Nanobody recognition of a bacterial 4-carboxymuconolactone decarboxylase

The target is 4-carboxymuconolactone decarboxylase, a bacterial enzyme from the pathway that breaks down aromatic compounds. The binder is a nanobody, a single antibody domain that recognizes its partner mainly through three loops, CDR1, CDR2 and CDR3. Residues are numbered sequentially along each chain as shown.

Target sequence: MTEGEAMSDSNRRARGAAMLQKVYAGIVPVPPEGKSAFADLMLEQLFAEVWTREALSVRDRRLLTMGVIAALGETNTWGIQVRAALANGELTAEQAREALIHLAQYAGYPRASGLLPVTEEAIAAANDAKS

Starting nanobody: QVQLQESGGGLVQAGGSLRLSCAASGSDFIIIGAGWYRQAPGKQRELVAHSSNMEPTKYADSVKGRFTISRDNAKNTVYLQMNSLKPEDTAVYYCNALLLRGLFVTRNYWGQGTQVTVSS

Backbone model:
Amino acid sequence: MTEGEAMSDSNRRARGAAMLQKVYAGIVPVPPEGKSAFADLMLEQLFAEVWTREALSVRDRRLLTMGVIAALGETNTWGIQVRAALANGELTAEQAREALIHLAQYAGYPRASGLLPVTEEAIAAANDAKS
Amino acid sequence: QVQLQESGGGLVQAGGSLRLSCAASGSDFIIIGAGWYRQAPGKQRELVAHSSNMEPTKYADSVKGRFTISRDNAKNTVYLQMNSLKPEDTAVYYCNALLLRGLFVTRNYWGQGTQVTVSS
């Protein structure tokens, strides 16, 4: 391993960690280095090299990711995304509700209905933080 | 295979202190929220304290000023420091943690509970 390769890997993980914190609005702490290869690869590749690409904004990428989450029915993960989107000012409460309405047409109402309570909880939490 | 292991329960005299711990075993997850709940015989389980990255820390009115929830993310451990214990604090205490796995899958997990008994 060359000196340049080692420094490049360290810089890449640091960029990934910064992007993860931006995407999740500080909700998800940075996983410790070297404890999980899965997490290390996600920081170094997904967050450092995909989320940082300028062709789509963080907001646009979040909406795409929320579509996948809704289709999978991942209720708690959806709630984390809504909270991050509200905290980052990417979506209004009305837009978060609209995103669920839109995705219900494609994912189906039975699956999407499970997301409704966590959406309203996230909105309520965001309103409490402002007051 | 994620497991929550509570510890620190036991028998203590009124006015005493206990520190409950809840350790999440395994890898590839992050604690983003956790809480302590308690259930006395014949009563409904009630929230005692909740800490998360998403909301301010909450305490039941009956424990405010006496109990403190904290987290050590490096150890994947959640704590409940219980001071000035009263007989009415006697209950089984349960840990609940919201764990994010692989940055995509989020689940709540419950521990098995630990008995806290406060003698008068």
């Amino acid at each position: 391993m060359t000196e340049g390769e080692a420094m490049s890997d360290s810089n890449r993980r640091a960029r990934g960690a910064a992007m993860l914190q931006k995407v999740y609005a500080g909700i998800v702490p940075v996983p410790p280095e070297g404890k999980s290869a899965f997490a290390d690869l996600m920081l170094e590749q997904l967050f450092a090299e995909v989320w940082t690409r300028e062709a789509l904004s963080v907001r646009d990428r979040r909406l795409l990711t929320m579509g996948v989450i809704a289709a999978l029915g991942e209720t708690n993960t959806w709630g984390i995304q809504v909270r991050a989107a509200l905290a980052n000012g990417e979506l209004t409460a009305e837009q978060a509700r609209e995103a669920l309405i839109h995705l219900a047409q494609y994912a189906g109402y039975p699956r999407a209905s499970g997301l409704l309570p966590v959406t309203e909880e996230a909105i309520a939490a965001a309103n409490d933080a402002k007051s | 295979q994620v497991q929550l292991q509570e510890s620190g329960g036991g028998l203590v005299q009124a006015g005493g202190s206990l520190r409950l711990s809840c350790a999440a075993s395994g890898s590839d997850f992050i604690i983003i929220g956790a809480g302590w709940y308690r259930q006395a015989p014949g009563k409904q389980r009630e929230l005692v304290a909740h800490s998360s990255n998403m909301e301010p820390t909450k305490y039941a009115d009956s424990v405010k000023g006496r109990f403190t929830i904290s987290r050590d993310n490096a150890k994947n451990t959640v704590y409940l420091q219980m001071n000035s214990l009263k007989p009415e604090d006697t209950a089984v205490y349960y840990c609940n943690a919201l764990l994010l796995r692989g940055l995509f899958v989020t689940r709540n997990y419950w521990g098995q509970g630990t008995q806290v008994t406060v003698s008068s």

Everything described here is computed, not measured: the structures come from a prediction model, and each effect was judged by comparing the scores that the model's interfaces received. Whether any of these nanobodies really binds is unknown.

In the starting model, the nanobody sat over a largely greasy surface made of several target helices and the proline-rich loop from Ile27 to Pro32. CDR1 lay along that loop, with the binder's Ile30 against target Pro29 and Pro31 and its Asp28 hydrogen-bonded to target Ser36. In CDR2, the binder's Asn53 and Met54 met target Ile27, while Glu55 formed a salt bridge with target Arg83. CDR3 reached furthest across the helices. Its Leu103 rested on target Met42 and Phe47, its Phe104 on target Thr65, Val68 and Ile69, and its Arg107 paired with target Glu74. This was the first template.

The first design carried N53V, in CDR2. It scored above the template, so the mutation was kept. Asn53 had used its side chain to hydrogen-bond to the backbone of target Ile27 while also touching that residue. Val53 gave up the hydrogen bond and kept the contact. Nearby, the binder's Met54 gained contacts with target Asn76 and Ile80, but Glu55 lost its salt bridge with target Arg83 and came near target Glu121, which has the same charge. A likely reason for the net gain is that a nonpolar side chain suits greasy Ile27 better than a polar one.

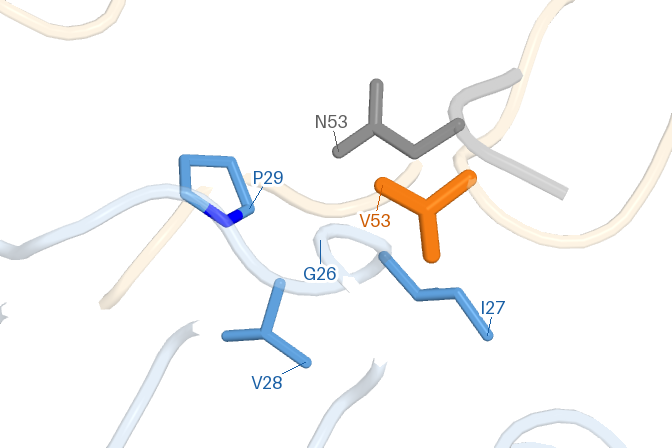
Close-up of N53V, with the old side chain in gray, the new one in orange and target residues Gly26, Ile27, Val28 and Pro29 in blue. Only one of the repeated predictions is pictured each time, with dashes for its possible hydrogen bonds; the text counts only contacts that most of the models share.

Next came F104I, near the middle of CDR3. Computed binding went up, and Ile104 joined Val53 in the template. Phe104 had spread over target Thr65, Val68 and Ile69, whereas Ile104 touched only Ile69. The backbone hydrogen bond from position 104 to target Thr77 was preserved. Elsewhere, the binder's Asp28 lost its hydrogen bond to target Ser36. The contacts do not explain the improvement, since the new side chain made fewer of them.

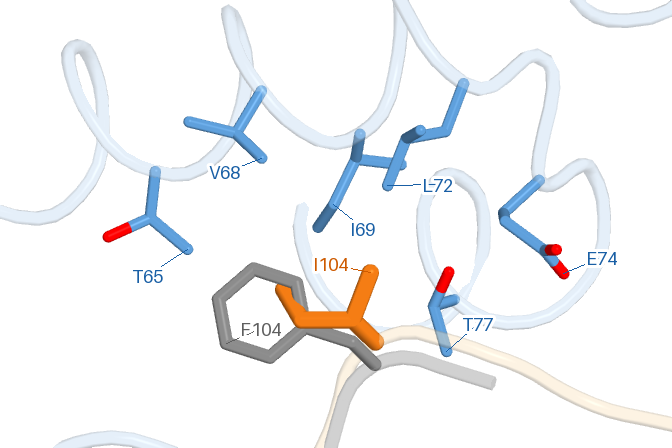
Close-up of F104I, with target residues Thr65, Val68, Ile69, Leu72, Glu74 and Thr77.

The following design combined V53Y in CDR2 with G102F in CDR3. It ranked far lower than the template and was dropped. Val53 had been resting on target Ile27 and Ile80, and Gly102 had come only lightly near target Phe38. With both mutations in place, the model could not settle on a reliable arrangement, so there are no new contacts to interpret. Both changes add a large aromatic ring, and either or both may have been too bulky.

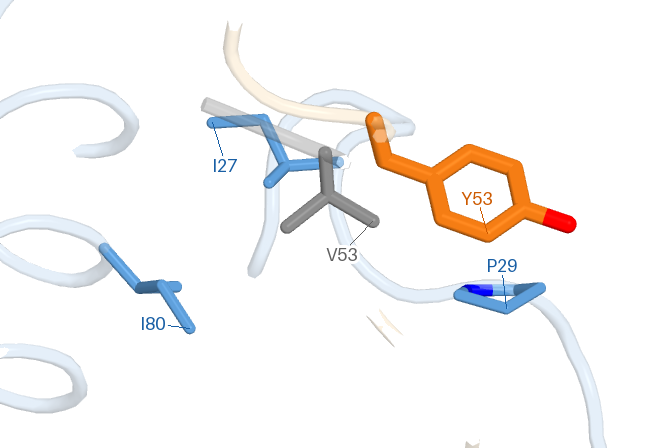
Close-up of V53Y, with target residues Ile27, Pro29 and Ile80.

I30F was then tested alone in CDR1. This design underperformed the template in silico, and Ile30 stayed. Ile30 had touched target Pro29 and Pro31. Phe30 kept Pro31, lost Pro29 and reached target Ala39 instead. The larger ring probably fits this proline-lined spot less well than the more compact isoleucine.

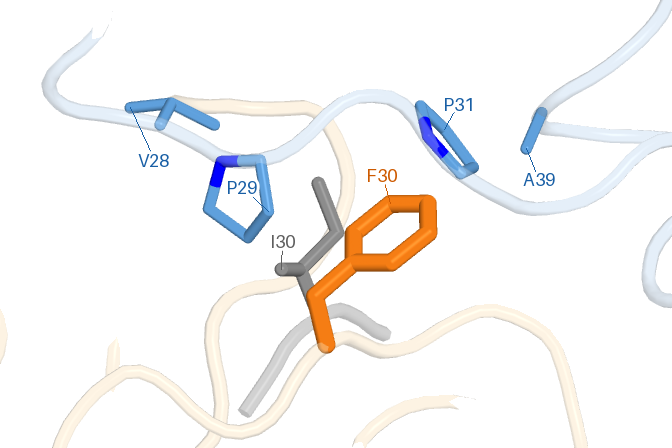
Close-up of I30F, with target residues Val28, Pro29, Pro31 and Ala39.

V53N and M54F, neighbors in CDR2, were introduced together. The pair was predicted to diminish binding greatly, and the template was unchanged. Asn53 recovered the side-chain hydrogen bond to the backbone of target Ile27 but lost contact with target Ile80. Phe54 touched target Ile27, Ile80 and Arg83, while Met54's contact with target Asn76 and its backbone hydrogen bond to Arg83 disappeared. The whole nanobody also shifted, and Ile104 came away from target Ile69. The first design had already favored valine over asparagine at position 53, but how much of this larger loss belongs to M54F cannot be separated out.

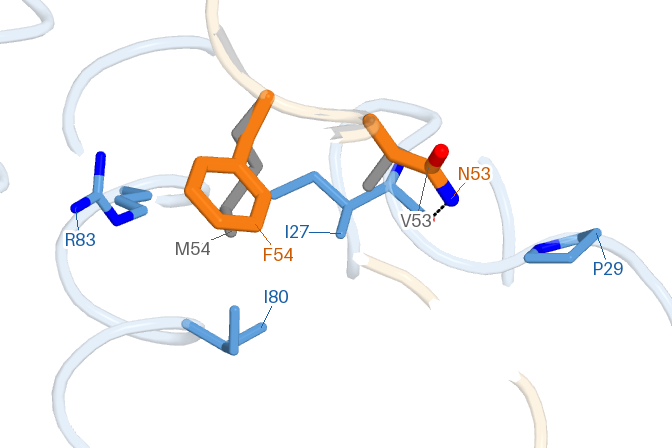
Close-up of M54F and V53N, with the old binder laid onto the new pose and target residues Ile27, Pro29, Ile80 and Arg83.

Another double design joined S27N, at the edge of CDR1, to L103I in CDR3. It scored far below the template, which was retained. Ser27 had made a backbone hydrogen bond to target Ser36, and Leu103 had lain against target Tyr24, Met42 and Phe47. The model gave no trustworthy placement for the altered nanobody. The cause therefore stays open, as does the share of each mutation.

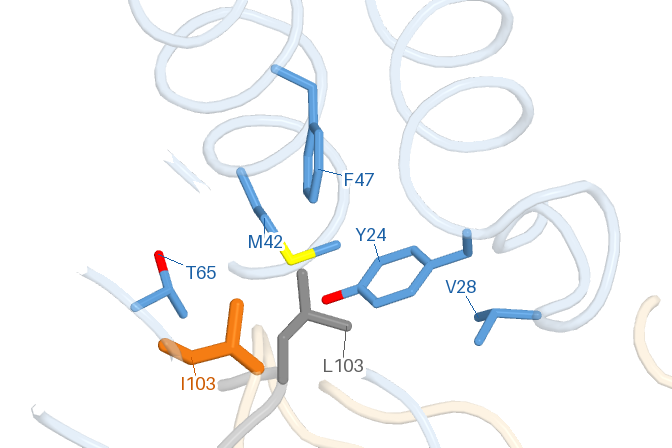
Close-up of L103I, with target residues Tyr24, Val28, Met42, Phe47 and Thr65.

M54Q and I104W were combined next, one in CDR2 and one in CDR3. Computed binding went down sharply, and neither mutation was carried forward. Met54 had touched target Asn76, Ile80 and Arg83, and Ile104 had filled a place beside target Ile69. Once more, no dependable pose emerged. Glutamine is more polar than methionine and tryptophan much larger than isoleucine, so either could be at fault, but the design does not tell them apart.

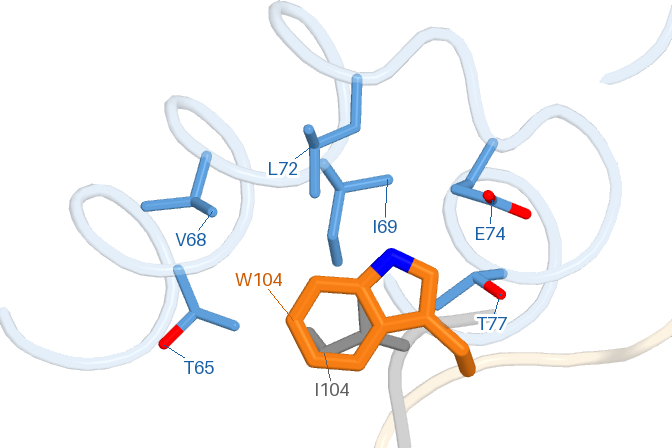
Close-up of I104W, with target residues Thr65, Val68, Ile69, Leu72, Glu74 and Thr77.

I104A tested the same CDR3 position by itself. The design ranked far lower than the template, so Ile104 remained. The isoleucine had supplied the greasy contact with target Ile69, alongside its backbone hydrogen bond to target Thr77. With alanine the model lost confidence in how the nanobody docked. Since this was a single mutation, the loss does belong to position 104, and the likeliest reason is that alanine's small side chain fills too little space there.

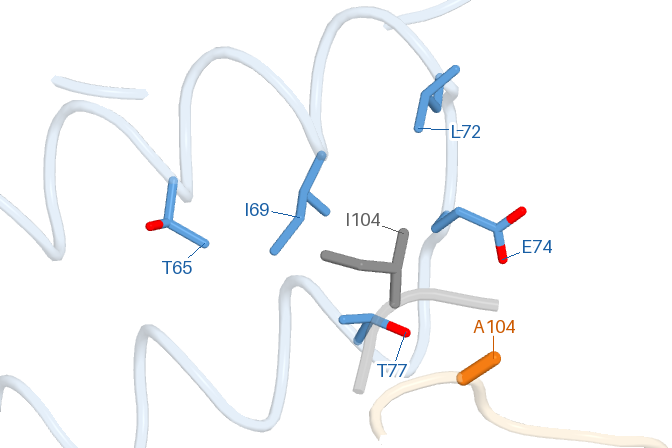
Close-up of I104A, with target residues Thr65, Ile69, Leu72, Glu74 and Thr77.

One step along CDR3, the design V105P replaced a valine that touched target Glu74. It was predicted to weaken binding by a wide margin, and Val105 was kept. No reliable pose was obtained. Proline's ring restricts the backbone, so it may have prevented the loop from holding its shape.

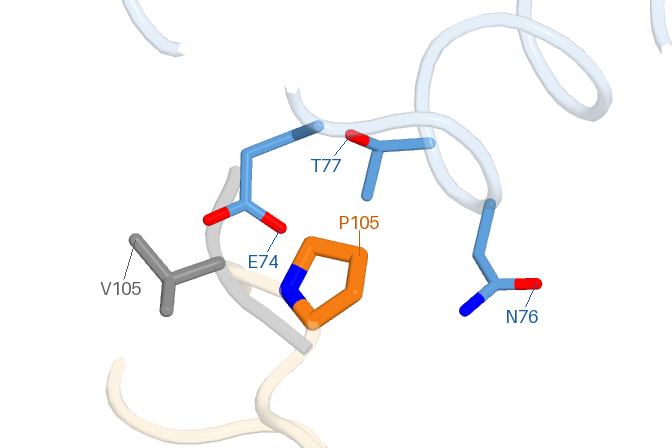
Close-up of V105P, with the variant laid onto the earlier design's pose and target residues Glu74, Asn76 and Thr77.

I30F returned in the next design, this time with V53N. The combination scored below the template, and both mutations were discarded. Phe30 now touched target Val28, Pro29, Pro31 and Met42, more than isoleucine had. Asn53 regained its hydrogen bond to the backbone of target Ile27 but lost target Ile80, and Ile104 again lost target Ile69. Each mutation had compared poorly when its position was tested alone, which fits the result. The broader reach of Phe30 was evidently not enough to compensate.

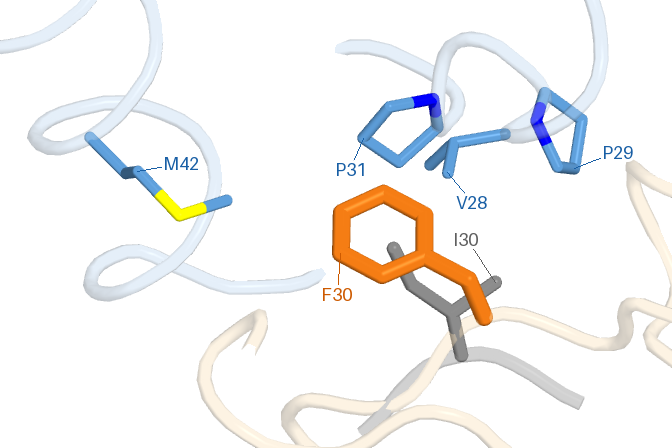
Close-up of I30F, with target residues Val28, Pro29, Pro31 and Met42.

I30D placed a negative charge at the same CDR1 position. The design scored level with the template, which therefore stayed as it was. Asp30 came only loosely near target Pro29, Pro31 and Lys35, giving up isoleucine's firmer contact with the prolines. The neighboring Phe29 gained a backbone hydrogen bond to target Lys35. Attraction between the aspartate and the positively charged lysine may have offset the lost greasy contact.

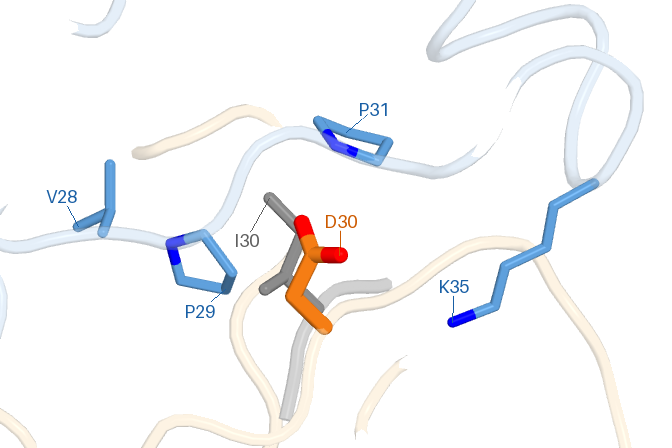
Close-up of I30D, with target residues Val28, Pro29, Pro31 and Lys35.

D28F and I30V were made together in CDR1. The design outperformed the template in silico, and both mutations were adopted. Asp28 had been only loosely near target Ser36; Phe28 hovered near Ser36, Phe38 and Ala39. Val30 kept isoleucine's contacts with target Pro29 and Pro31. Between them, the binder's Phe29 gained target Leu20, Pro31 and Ala39, although Leu98 lost target Asn76 and Leu103 lost target Tyr24. Replacing a charge with a greasy ring beside Phe38 and Ala39 may have helped, but the pair was never split, so the credit is shared.

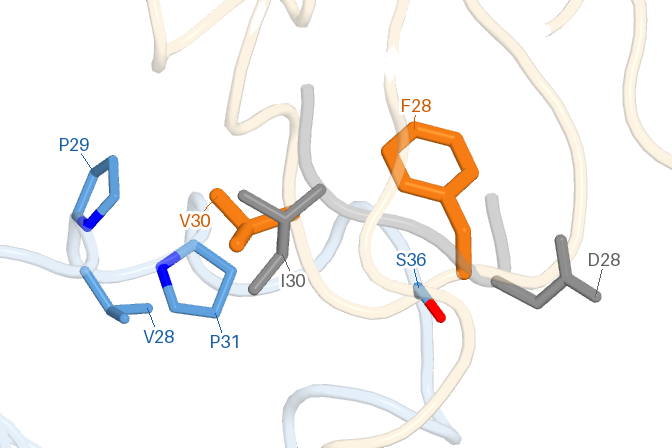
Close-up of I30V and D28F, with target residues Val28, Pro29, Pro31 and Ser36.

T106L, toward the end of CDR3, was tried alone. It ranked far below the template, and Thr106 was retained. The threonine had hydrogen-bonded to target Asn76 through its side chain and to target Glu74 through its backbone. Leu106 still touched Asn76 but made neither hydrogen bond. The disturbance spread, with Val53 losing target Ile80, Met54 losing target Asn76 and Val105 losing target Glu74. Leucine's extra bulk may have pushed the loop out of place.

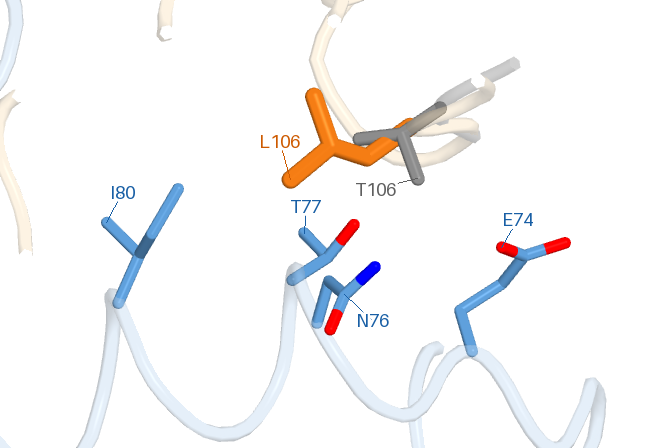
Close-up of T106L, with target residues Glu74, Asn76, Thr77 and Ile80.

L100F and V105I enlarged two CDR3 side chains at once. Predicted binding was essentially unchanged, and the template stood. Phe100 made firmer contact with target Val28 and Thr77, which leucine had only skimmed, and added target Ile80. Ile105 stayed on target Glu74. The binder's Leu103 regained target Tyr24, while Val53 lost target Pro29. Extra greasy contact at position 100 brought no visible advantage in this pairing.

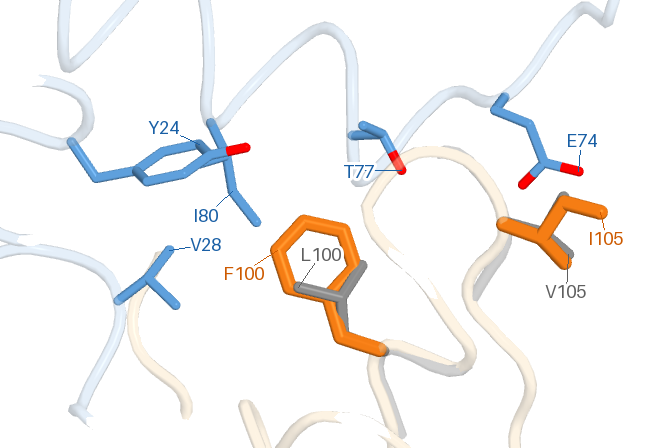
Close-up of L100F and V105I, with target residues Tyr24, Val28, Glu74, Thr77 and Ile80.

L103V was paired with V105T, also in CDR3. This design matched the template, with no meaningful difference, and was not carried forward. Val103 still lay on target Met42 and Phe47 and added Leu46, and Thr105 held the contact with target Glu74. Both replacements resemble the originals in size, which probably explains the small effect.

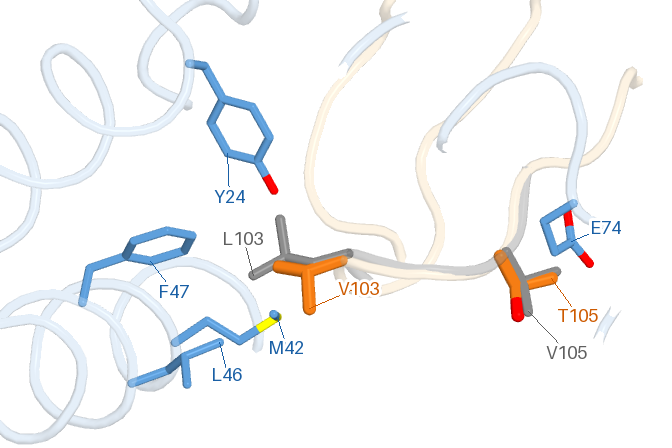
Close-up of L103V and V105T, with target residues Tyr24, Met42, Leu46, Phe47 and Glu74.

L103N and T106A were the next CDR3 pair. The design ranked higher than the template, and both mutations were kept. Asn103 held on to target Met42 but let go of Phe47. Ala106 lost threonine's hydrogen bonds to target Glu74 and Asn76, remaining only loosely near them and Thr77. Leu98 recovered its contact with target Asn76, while Val53 lost target Pro29. These contacts do not account for the gain, nor can it be assigned to one mutation.

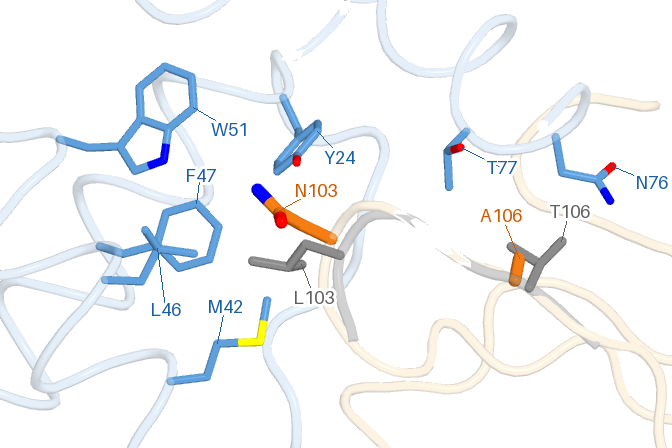
Close-up of L103N and T106A, with target residues Tyr24, Met42, Leu46, Phe47, Trp51, Asn76 and Thr77.

R101G removed a long, charged CDR3 side chain that had come only lightly near target Phe38. Computed binding fell steeply, and Arg101 stayed. Gly101 had no lasting contact with the target, and the nanobody changed position: Phe29 lost target Leu20 and Leu43, and Val30 lost target Pro29. So little direct contact was at stake that the effect may be indirect, with flexible glycine loosening the loop.

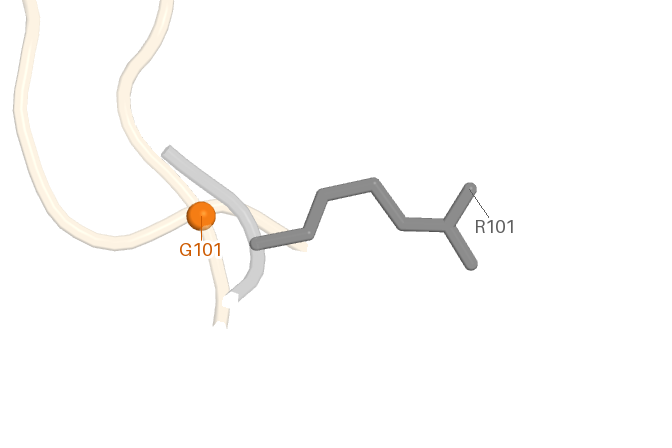
Close-up of R101G, where no target residue lies close enough to be drawn.

G102T altered the neighboring position. The design scored about the same as the template, so the glycine remained. Thr102, like Gly102, came only loosely near target Phe38 and Met42. Leu100 gained target Val28 and Ile104 lost target Val68. A small polar side chain appears to be tolerated here without adding anything.

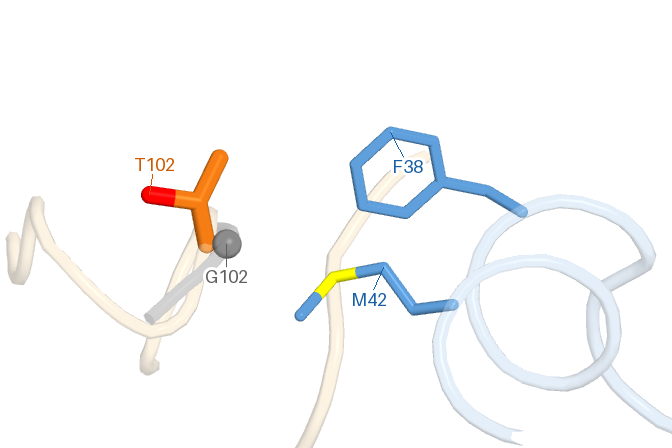
Close-up of G102T, with target residues Phe38 and Met42.

The best design overall was thus the template left by L103N+T106A, which combines D28F, I30V, N53V, L103N, F104I and T106A. It scored far above the starting nanobody, and its predicted interface is a confident one.

Best nanobody: QVQLQESGGGLVQAGGSLRLSCAASGSFFVIIGAGWYRQAPGKQRELVAHSSVMEPTKYADSVKGRFTISRDNAKNTVYLQMNSLKPEDTAVYYCNALLLRGNIVARNYWGQGTQVTVSS

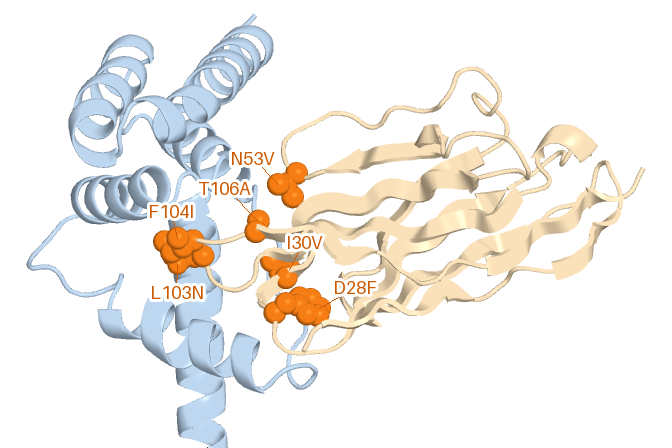
The whole complex, with the target in pale blue, the binder in pale orange and the side chains that differ from the starting nanobody as orange spheres.

What the predictions favor for this target is a binder that lays compact, greasy side chains on its helices and proline-rich loop. At position 53, valine on target Ile27 and Ile80 was preferred to asparagine. Position 104 carries much of CDR3's contact: isoleucine, beside target Val68 and Ile69, scored above phenylalanine and far above alanine, so medium size matters. In CDR1, position 30 needs something small enough for target Pro29 and Pro31. Valine was accepted alongside D28F and aspartate was tolerated, but phenylalanine scored lower both times. Phe29 became a broad contact with target Leu20, Pro31, Ala39, Met42 and Leu43, and is worth preserving.

Elsewhere the lessons are more cautious. Met54 touches target Asn76, Gly79, Ile80 and Arg83, and both designs that replaced it did much worse, though each carried a second mutation. Position 103 accepted asparagine when position 106 became alanine. Position 106 seems to want a small side chain, as leucine was costly. Position 105 tolerated isoleucine and threonine in paired designs, but proline should be avoided. Arg101 is best kept despite its slight contact, and at position 102 glycine or threonine is a safer choice than phenylalanine, which failed alongside V53Y. The salt bridge between the binder's Arg107 and target Glu74 was present at the start and in the best design. It was never tested by mutation, so keeping it is prudent rather than proven.